Engineer: A loop phenylalanine with several methionines around it marks this site on the target, a TfoX N-terminal domain-containing protein from Nocardioidaceae. The binder is a nanobody, numbered sequentially rather than by an antibody scheme.

Target: MAYDVELADRIRDVLETTDDLDVPSEVVEKQMFGGLGFLVGGHMAVAAGSRGDLMVRVDPDRAPELLALAHVEPMVMSGRPAEGWLRVAAEGCLEVDDLRRWVEVGLERVRQLPPKPGKG

Starting nanobody: QVQLVESGGGSVQAGGSLRLSCAASGRTSSLYIVAWFRQAPGKERENVAVIDWGGGGTYYAESVKGRFTISRDNAKNTVYLQMNSLKPEDTAVYYCAASDKNIFPFVLEDDYDYWGQGTQVTVSS

Modelled complex:
Amino acid sequence: MAYDVELADRIRDVLETTDDLDVPSEVVEKQMFGGLGFLVGGHMAVAAGSRGDLMVRVDPDRAPELLALAHVEPMVMSGRPAEGWLRVAAEGCLEVDDLRRWVEVGLERVRQLPPKPGKG
Amino acid sequence: QVQLVESGGGSVQAGGSLRLSCAASGRTSSLYIVAWFRQAPGKERENVAVIDWGGGGTYYAESVKGRFTISRDNAKNTVYLQMNSLKPEDTAVYYCAASDKNIFPFVLEDDYDYWGQGTQVTVSS
């Protein structure tokens, strides 16, 4: 189980240098199956995949319009789509401005989410 | 709603094996995913292994890969965790957890709605 270390470093740079978003100073990284996730406020916003691909959390209602963009495909786990998640191929993340835009999409989505609802 | 009951915990010497069971009852046809978590004293609960209830796949934490196997017996609505080559650092309370939602990423405990009571595993050197 591996993730693209260079992509992870690039995500860290974006999170530290983005001046267009209110990024919390306490981003938490969590290793996951097939990637390294970046959590903000307890919600995973993006994850670095193993082949330079980026997993991005999105508003499910906006997913159809984002899926129309080049290099974007549904996030599929165990043969089933993960609602509210997209995969951006490495080709869609090569330029820093493209990567920044995708990271910002993930951040915007998690800012819409309440603190994780009480369990029970 | 779903109820989960773990069993099979105990004490074993390092290098030994144990098999944990998680018996599911209730509306088990609604489940999407079942996982094992563990919590060592003074540590946060961590995901150990995951199985897709529909038979799509299994996933393992790096620390247990190659040593632990998660499996399921559909006829008994039971999920197993076969733990081989046990190490003292595997000592923890092991919990079975499940969700009836298609969750991602399924390594976060907050995403699981159903939990068992836990079963203690102790591995002595």

Analyst: That phenylalanine is the target's F33. All structures and outcomes here are computed, and none is measured. Each step mutates the parent, the best design so far.

Engineer: First come F106H and L108T in the binder's CDR3. F106 rests against target F33 and M77, and L108 against K30. Does the modelled complex tighten or loosen?

Analyst: It loosens, with no reliable pose. Both replacements are more polar, which may weaken nonpolar packing.

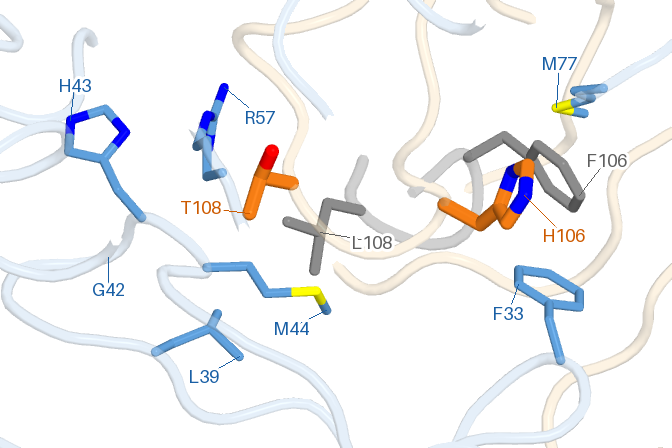
L108T and F106H near target F33, L39, M44 and M77, with old side chains gray, new ones orange and target residues blue. Only one of the repeated predictions is pictured each time, with dashes for its possible hydrogen bonds; only those that persist from model to model count as bonds in the text.

Engineer: Next are Y59S and L108K. In CDR2, Y59 lies against target F33 and M77 and hydrogen-bonds to S78; L108 meets K30. Is the predicted partner weaker or stronger?

Analyst: Much weaker, and its placement is uncertain. Serine gives up the ring, while lysine could repel target K30.

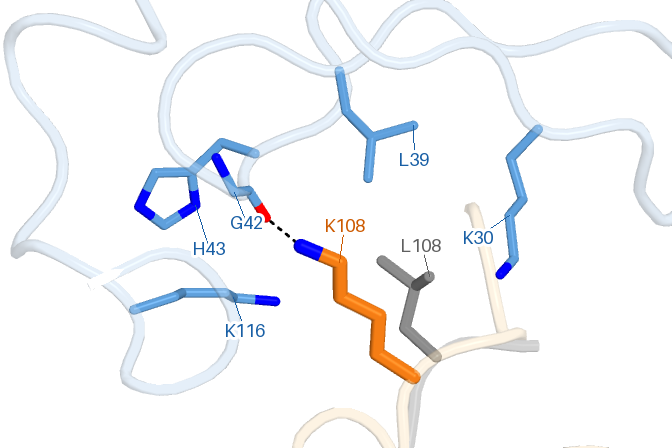
L108K with target K30, L39 and K116.

Engineer: Binder D52 forms a salt bridge with target R80, and F104 sits among target M32, M75, M77, A82 and W85. Are D52E and F104R predicted to harm or help?

Analyst: Very harmful, apparently, leaving no trustworthy pose. Arginine probably suits that greasy pocket poorly, though the longer acid may contribute.

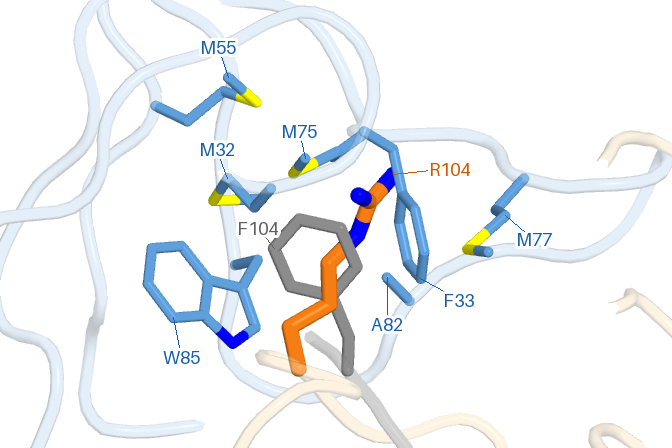
F104R among target M32, M75, M77 and W85.

Engineer: Y59F changes the binder's hydrogen-bonding partner for target S78, and D110Y its salt-bridge partner for K116. What's the computed binding outcome?

Analyst: A large reduction, without a dependable pose. Losing the hydroxyl, the charge or both could explain it.

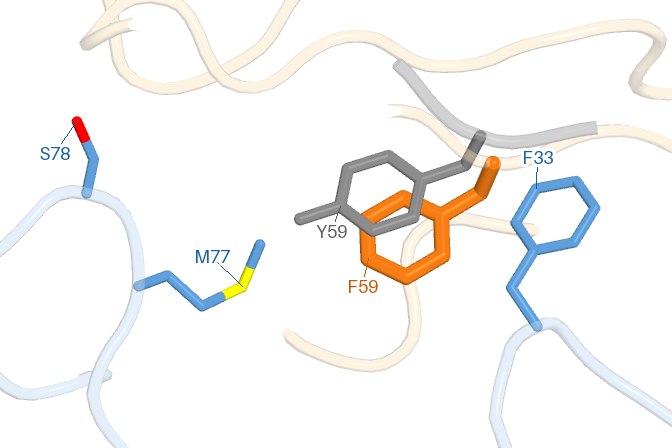
Y59F beside target F33, M77 and S78.

Engineer: Binder N102 hydrogen-bonds to the backbone of target P81, and D110 pairs with K116. Give a predicted verdict on N102D with D110S: tighter, looser or the same?

Analyst: Far looser, with the pose unresolved. Aspartate lacks asparagine's hydrogen-bond donor and serine cannot form a salt bridge, so either may matter.

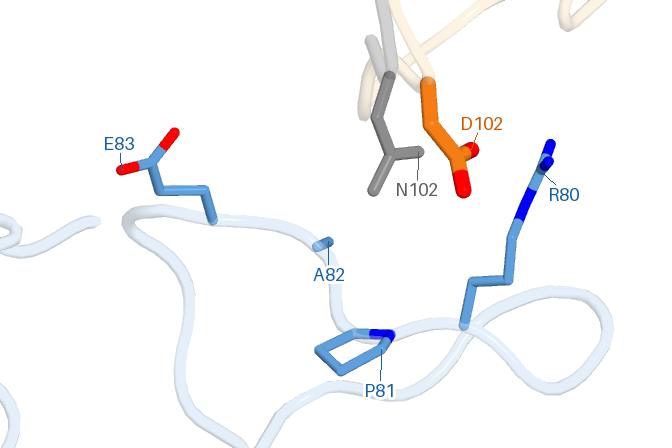
N102D near target R80, P81 and E83, with the variant laid onto the parent's pose.

Engineer: Binder P105 nestles against target M32 and M44, while Y112 has no consistent contact. Do P105I and Y112D favour modelled binding or disfavour it?

Analyst: They disfavour it, and no clear pose emerges. Both might disturb the shape of CDR3, since proline restrains a backbone and tyrosine can support a loop.

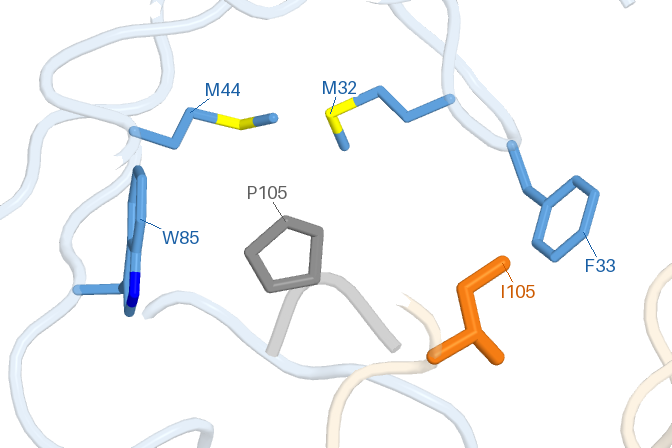
P105I near target M32, M44 and W85, with the variant laid onto the parent's pose.

Engineer: Binder I103 makes no lasting contact, and V107 touches target K30 and F33. Do I103L and V107L tighten or loosen the computed complex?

Analyst: They loosen it, leaving the placement in doubt. Both stay hydrophobic, so side-chain shape may matter, but no contacts are available to explain it.

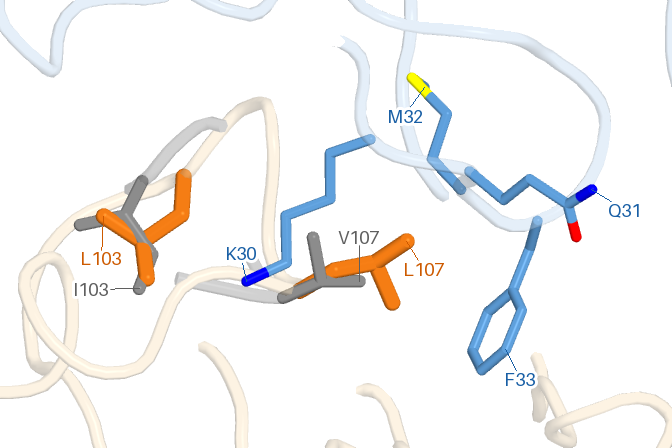
V107L and I103L with target K30, Q31, M32 and F33.

Engineer: Binder G57 grazes target S78, and F106 leans on F33 and M77. Do G57S and F106V make a weaker or stronger predicted partner?

Analyst: Stronger, it appears, and this becomes the parent. S57 still only brushes S78, while V106 keeps the F33 contact. A compact hydrophobe may fit better, though serine could also steady CDR2.

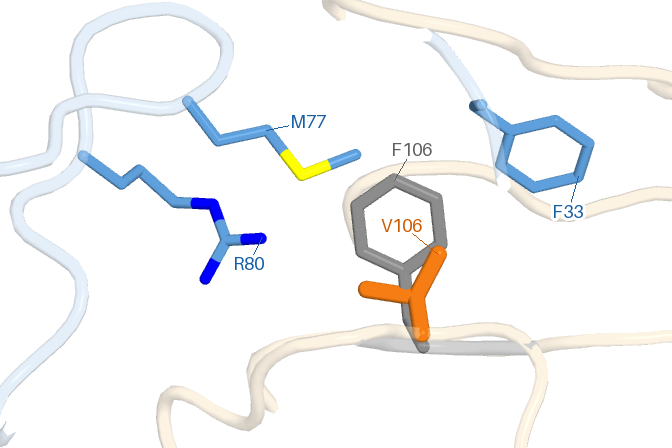
F106V beside target F33, M77 and R80.

Engineer: In this parent, CDR1's Y32 hardly reaches target R80, while N102 lies along R80 and hydrogen-bonds to it and the P81 backbone. Are Y32D and N102F harmful or helpful in the model?

Analyst: Helpful, apparently, and both carry forward. Binder D32 forms a salt bridge with R80, F102 covers M77 and R80, and framework E62 now meets target A2. The arginine plausibly welcomes both an acid at its tip and a ring alongside.

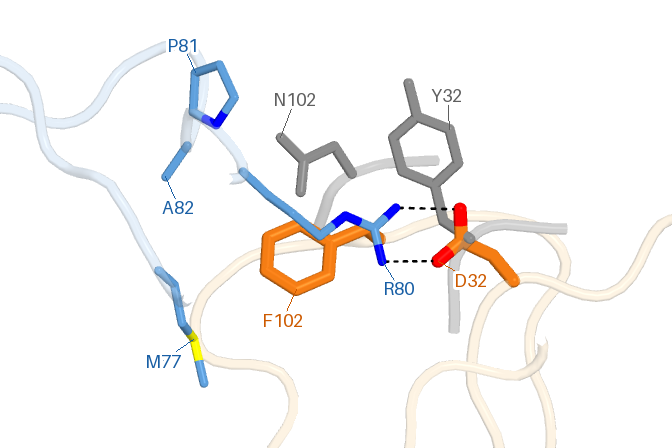
N102F and Y32D around target M77 and R80.

Engineer: Binder F102 covers target M77 and R80, and V107 touches M32 and F33. What's the predicted binding outcome of F102N with V107G?

Analyst: A large reduction. N102 hydrogen-bonds to the target backbone at P81 and E83, G107 scarcely reaches F33, and E62 leaves A2. New contacts from binder N47 and S57 seem unable to repay the lost hydrophobic packing.

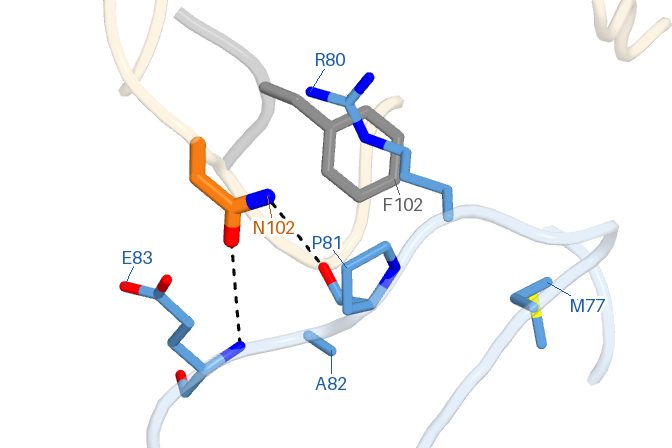
F102N with target M77, R80, P81 and E83.

Engineer: Binder D32 and D52 both form salt bridges with target R80. What's the model's verdict on D32S with D52Y?

Analyst: Far looser. S32 has no stable contact, and Y52 settles against target M77 and S78. Other contacts shift, including binder Y59 losing a hydrogen bond to S78, but removing both of R80's acidic partners is the likeliest cause.

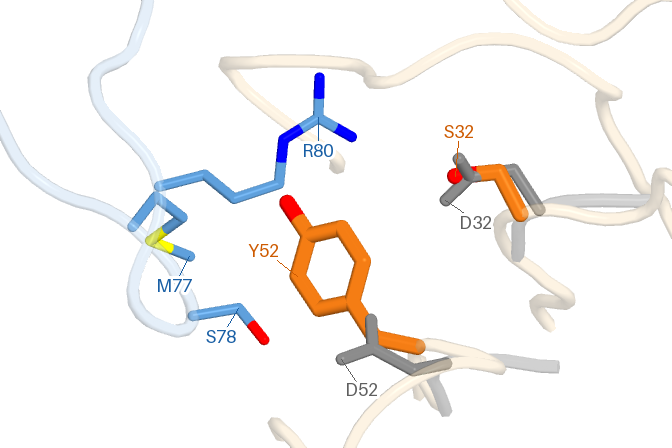
D52Y and D32S near target M77, S78 and R80.

Engineer: In CDR2, G55 makes no regular contact and S57 just skims target S78. Do G55N and S57D favour predicted binding or disfavour it?

Analyst: They favour it, giving a new parent. N55 hydrogen-bonds to the side chain and backbone of S78. Binder D57, D52 and Y59 also gain hydrogen bonds to that serine, and F102 now touches it. This network probably holds the target loop more firmly.

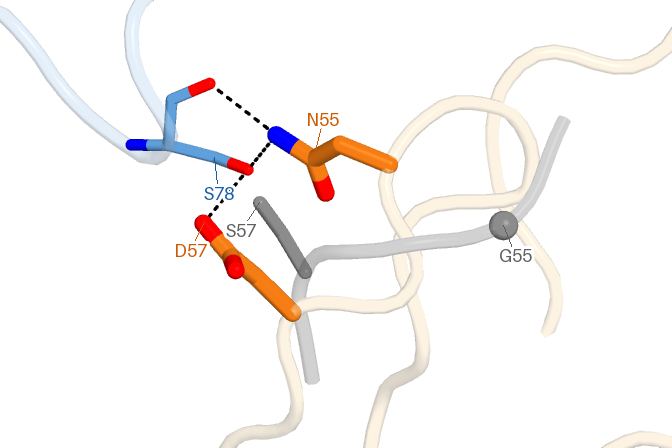
G55N and S57D around target S78.

Engineer: Binder L108 rests on target K30, and D110 pairs with K116. Do L108F and D110R tighten or loosen the modelled complex?

Analyst: They loosen it. F108 adds contacts with target L39 and M44, but R110 puts a positive charge beside K116. Trading attraction for repulsion likely outweighs the extra packing.

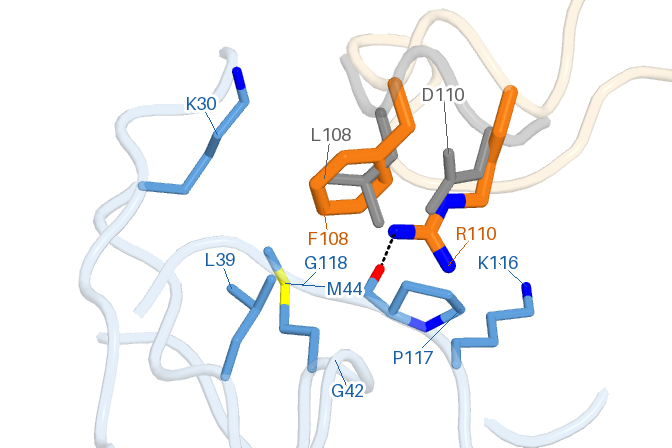
D110R and L108F with target K30, L39, M44 and K116.

Engineer: Binder F102 now spans target M77, S78 and R80, and V107 contacts M32 and F33. Do F102N and V107D make a weaker or stronger partner in the prediction?

Analyst: Weaker, it appears. N102 turns to target P81 and E83, while D107 keeps valine's contacts and hydrogen-bonds to the F33 backbone. Binder V50 loses F33, and N55 and Y59 each lose a bond to S78. Polar replacements seem a poor trade here, though the two effects cannot be separated.

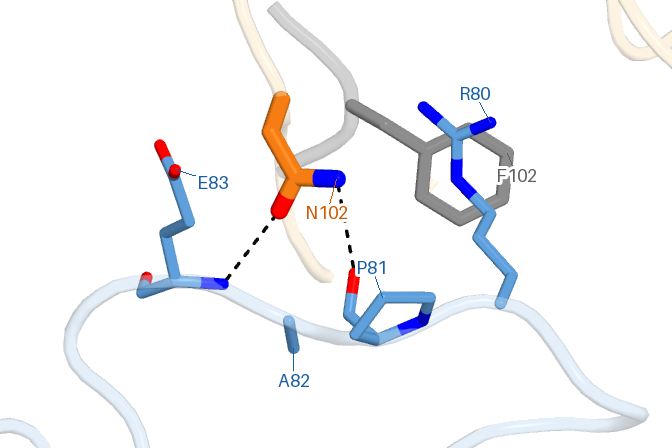
F102N near target R80, P81 and E83, with the parent laid onto the new pose.

Engineer: Binder G54 lightly touches target R80, and D57 hydrogen-bonds to S78. Are G54T and D57Y expected to harm or help?

Analyst: Harmful, apparently. T54 remains marginal to R80 and Y57 merely rests on S78, although binder L108 gains target L39. The lost hydrogen bond may be responsible, or threonine may strain a backbone suited to glycine.

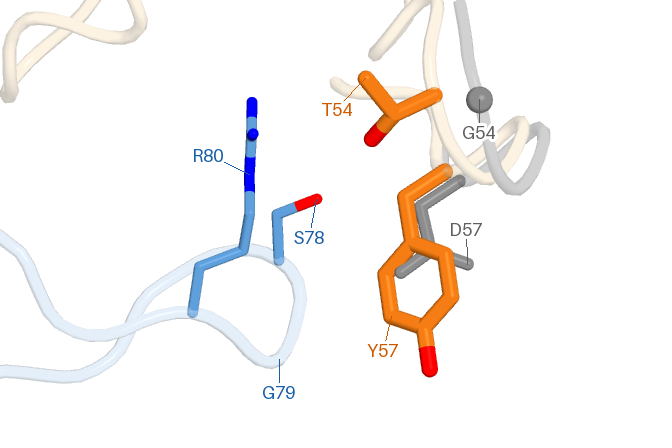
D57Y and G54T beside target S78, G79 and R80.

Engineer: Which design comes out best overall?

Analyst: The one carrying Y32D, G55N, G57D, N102F and F106V. It is predicted to bind far better than the start, with a confidently modelled interface.

Final nanobody: QVQLVESGGGSVQAGGSLRLSCAASGRTSSLDIVAWFRQAPGKERENVAVIDWGNGDTYYAESVKGRFTISRDNAKNTVYLQMNSLKPEDTAVYYCAASDKFIFPVVLEDDYDYWGQGTQVTVSS

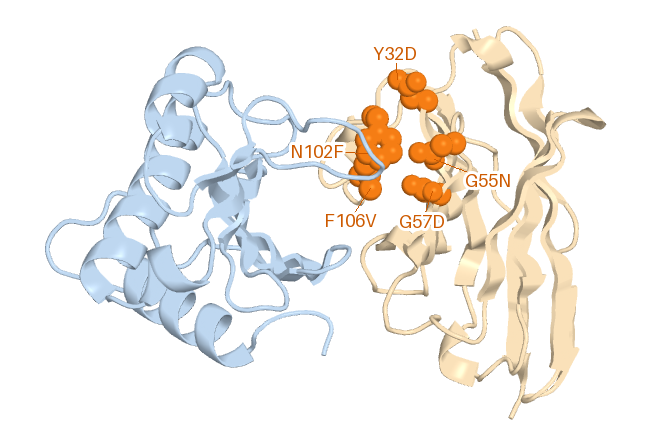
The final complex, with the target pale blue, the binder pale orange and side chains that differ from the start as orange spheres.

Engineer: What does this target want from a binder?

Analyst: The predictions favour a hydrophobic core with matched polar edges. Binder F104 fills the pocket of target methionines and W85, with P105 alongside. Compact V50, V106 and V107 join Y59 around target F33, and binder L108 rests on K30.

Target R80 suits acids at binder positions 32 and 52 and an aromatic ring at 102. Target S78 suits hydrogen-bonding partners at 52, 55, 57 and 59, and K116 an acid at 110.

Mutations come in pairs throughout, so individual roles remain inferences. Still, the predictions argue against putting charged or polar groups in the hydrophobic core, placing positive charges beside the target's lysines, or trading salt bridges and hydrogen bonds for bulk.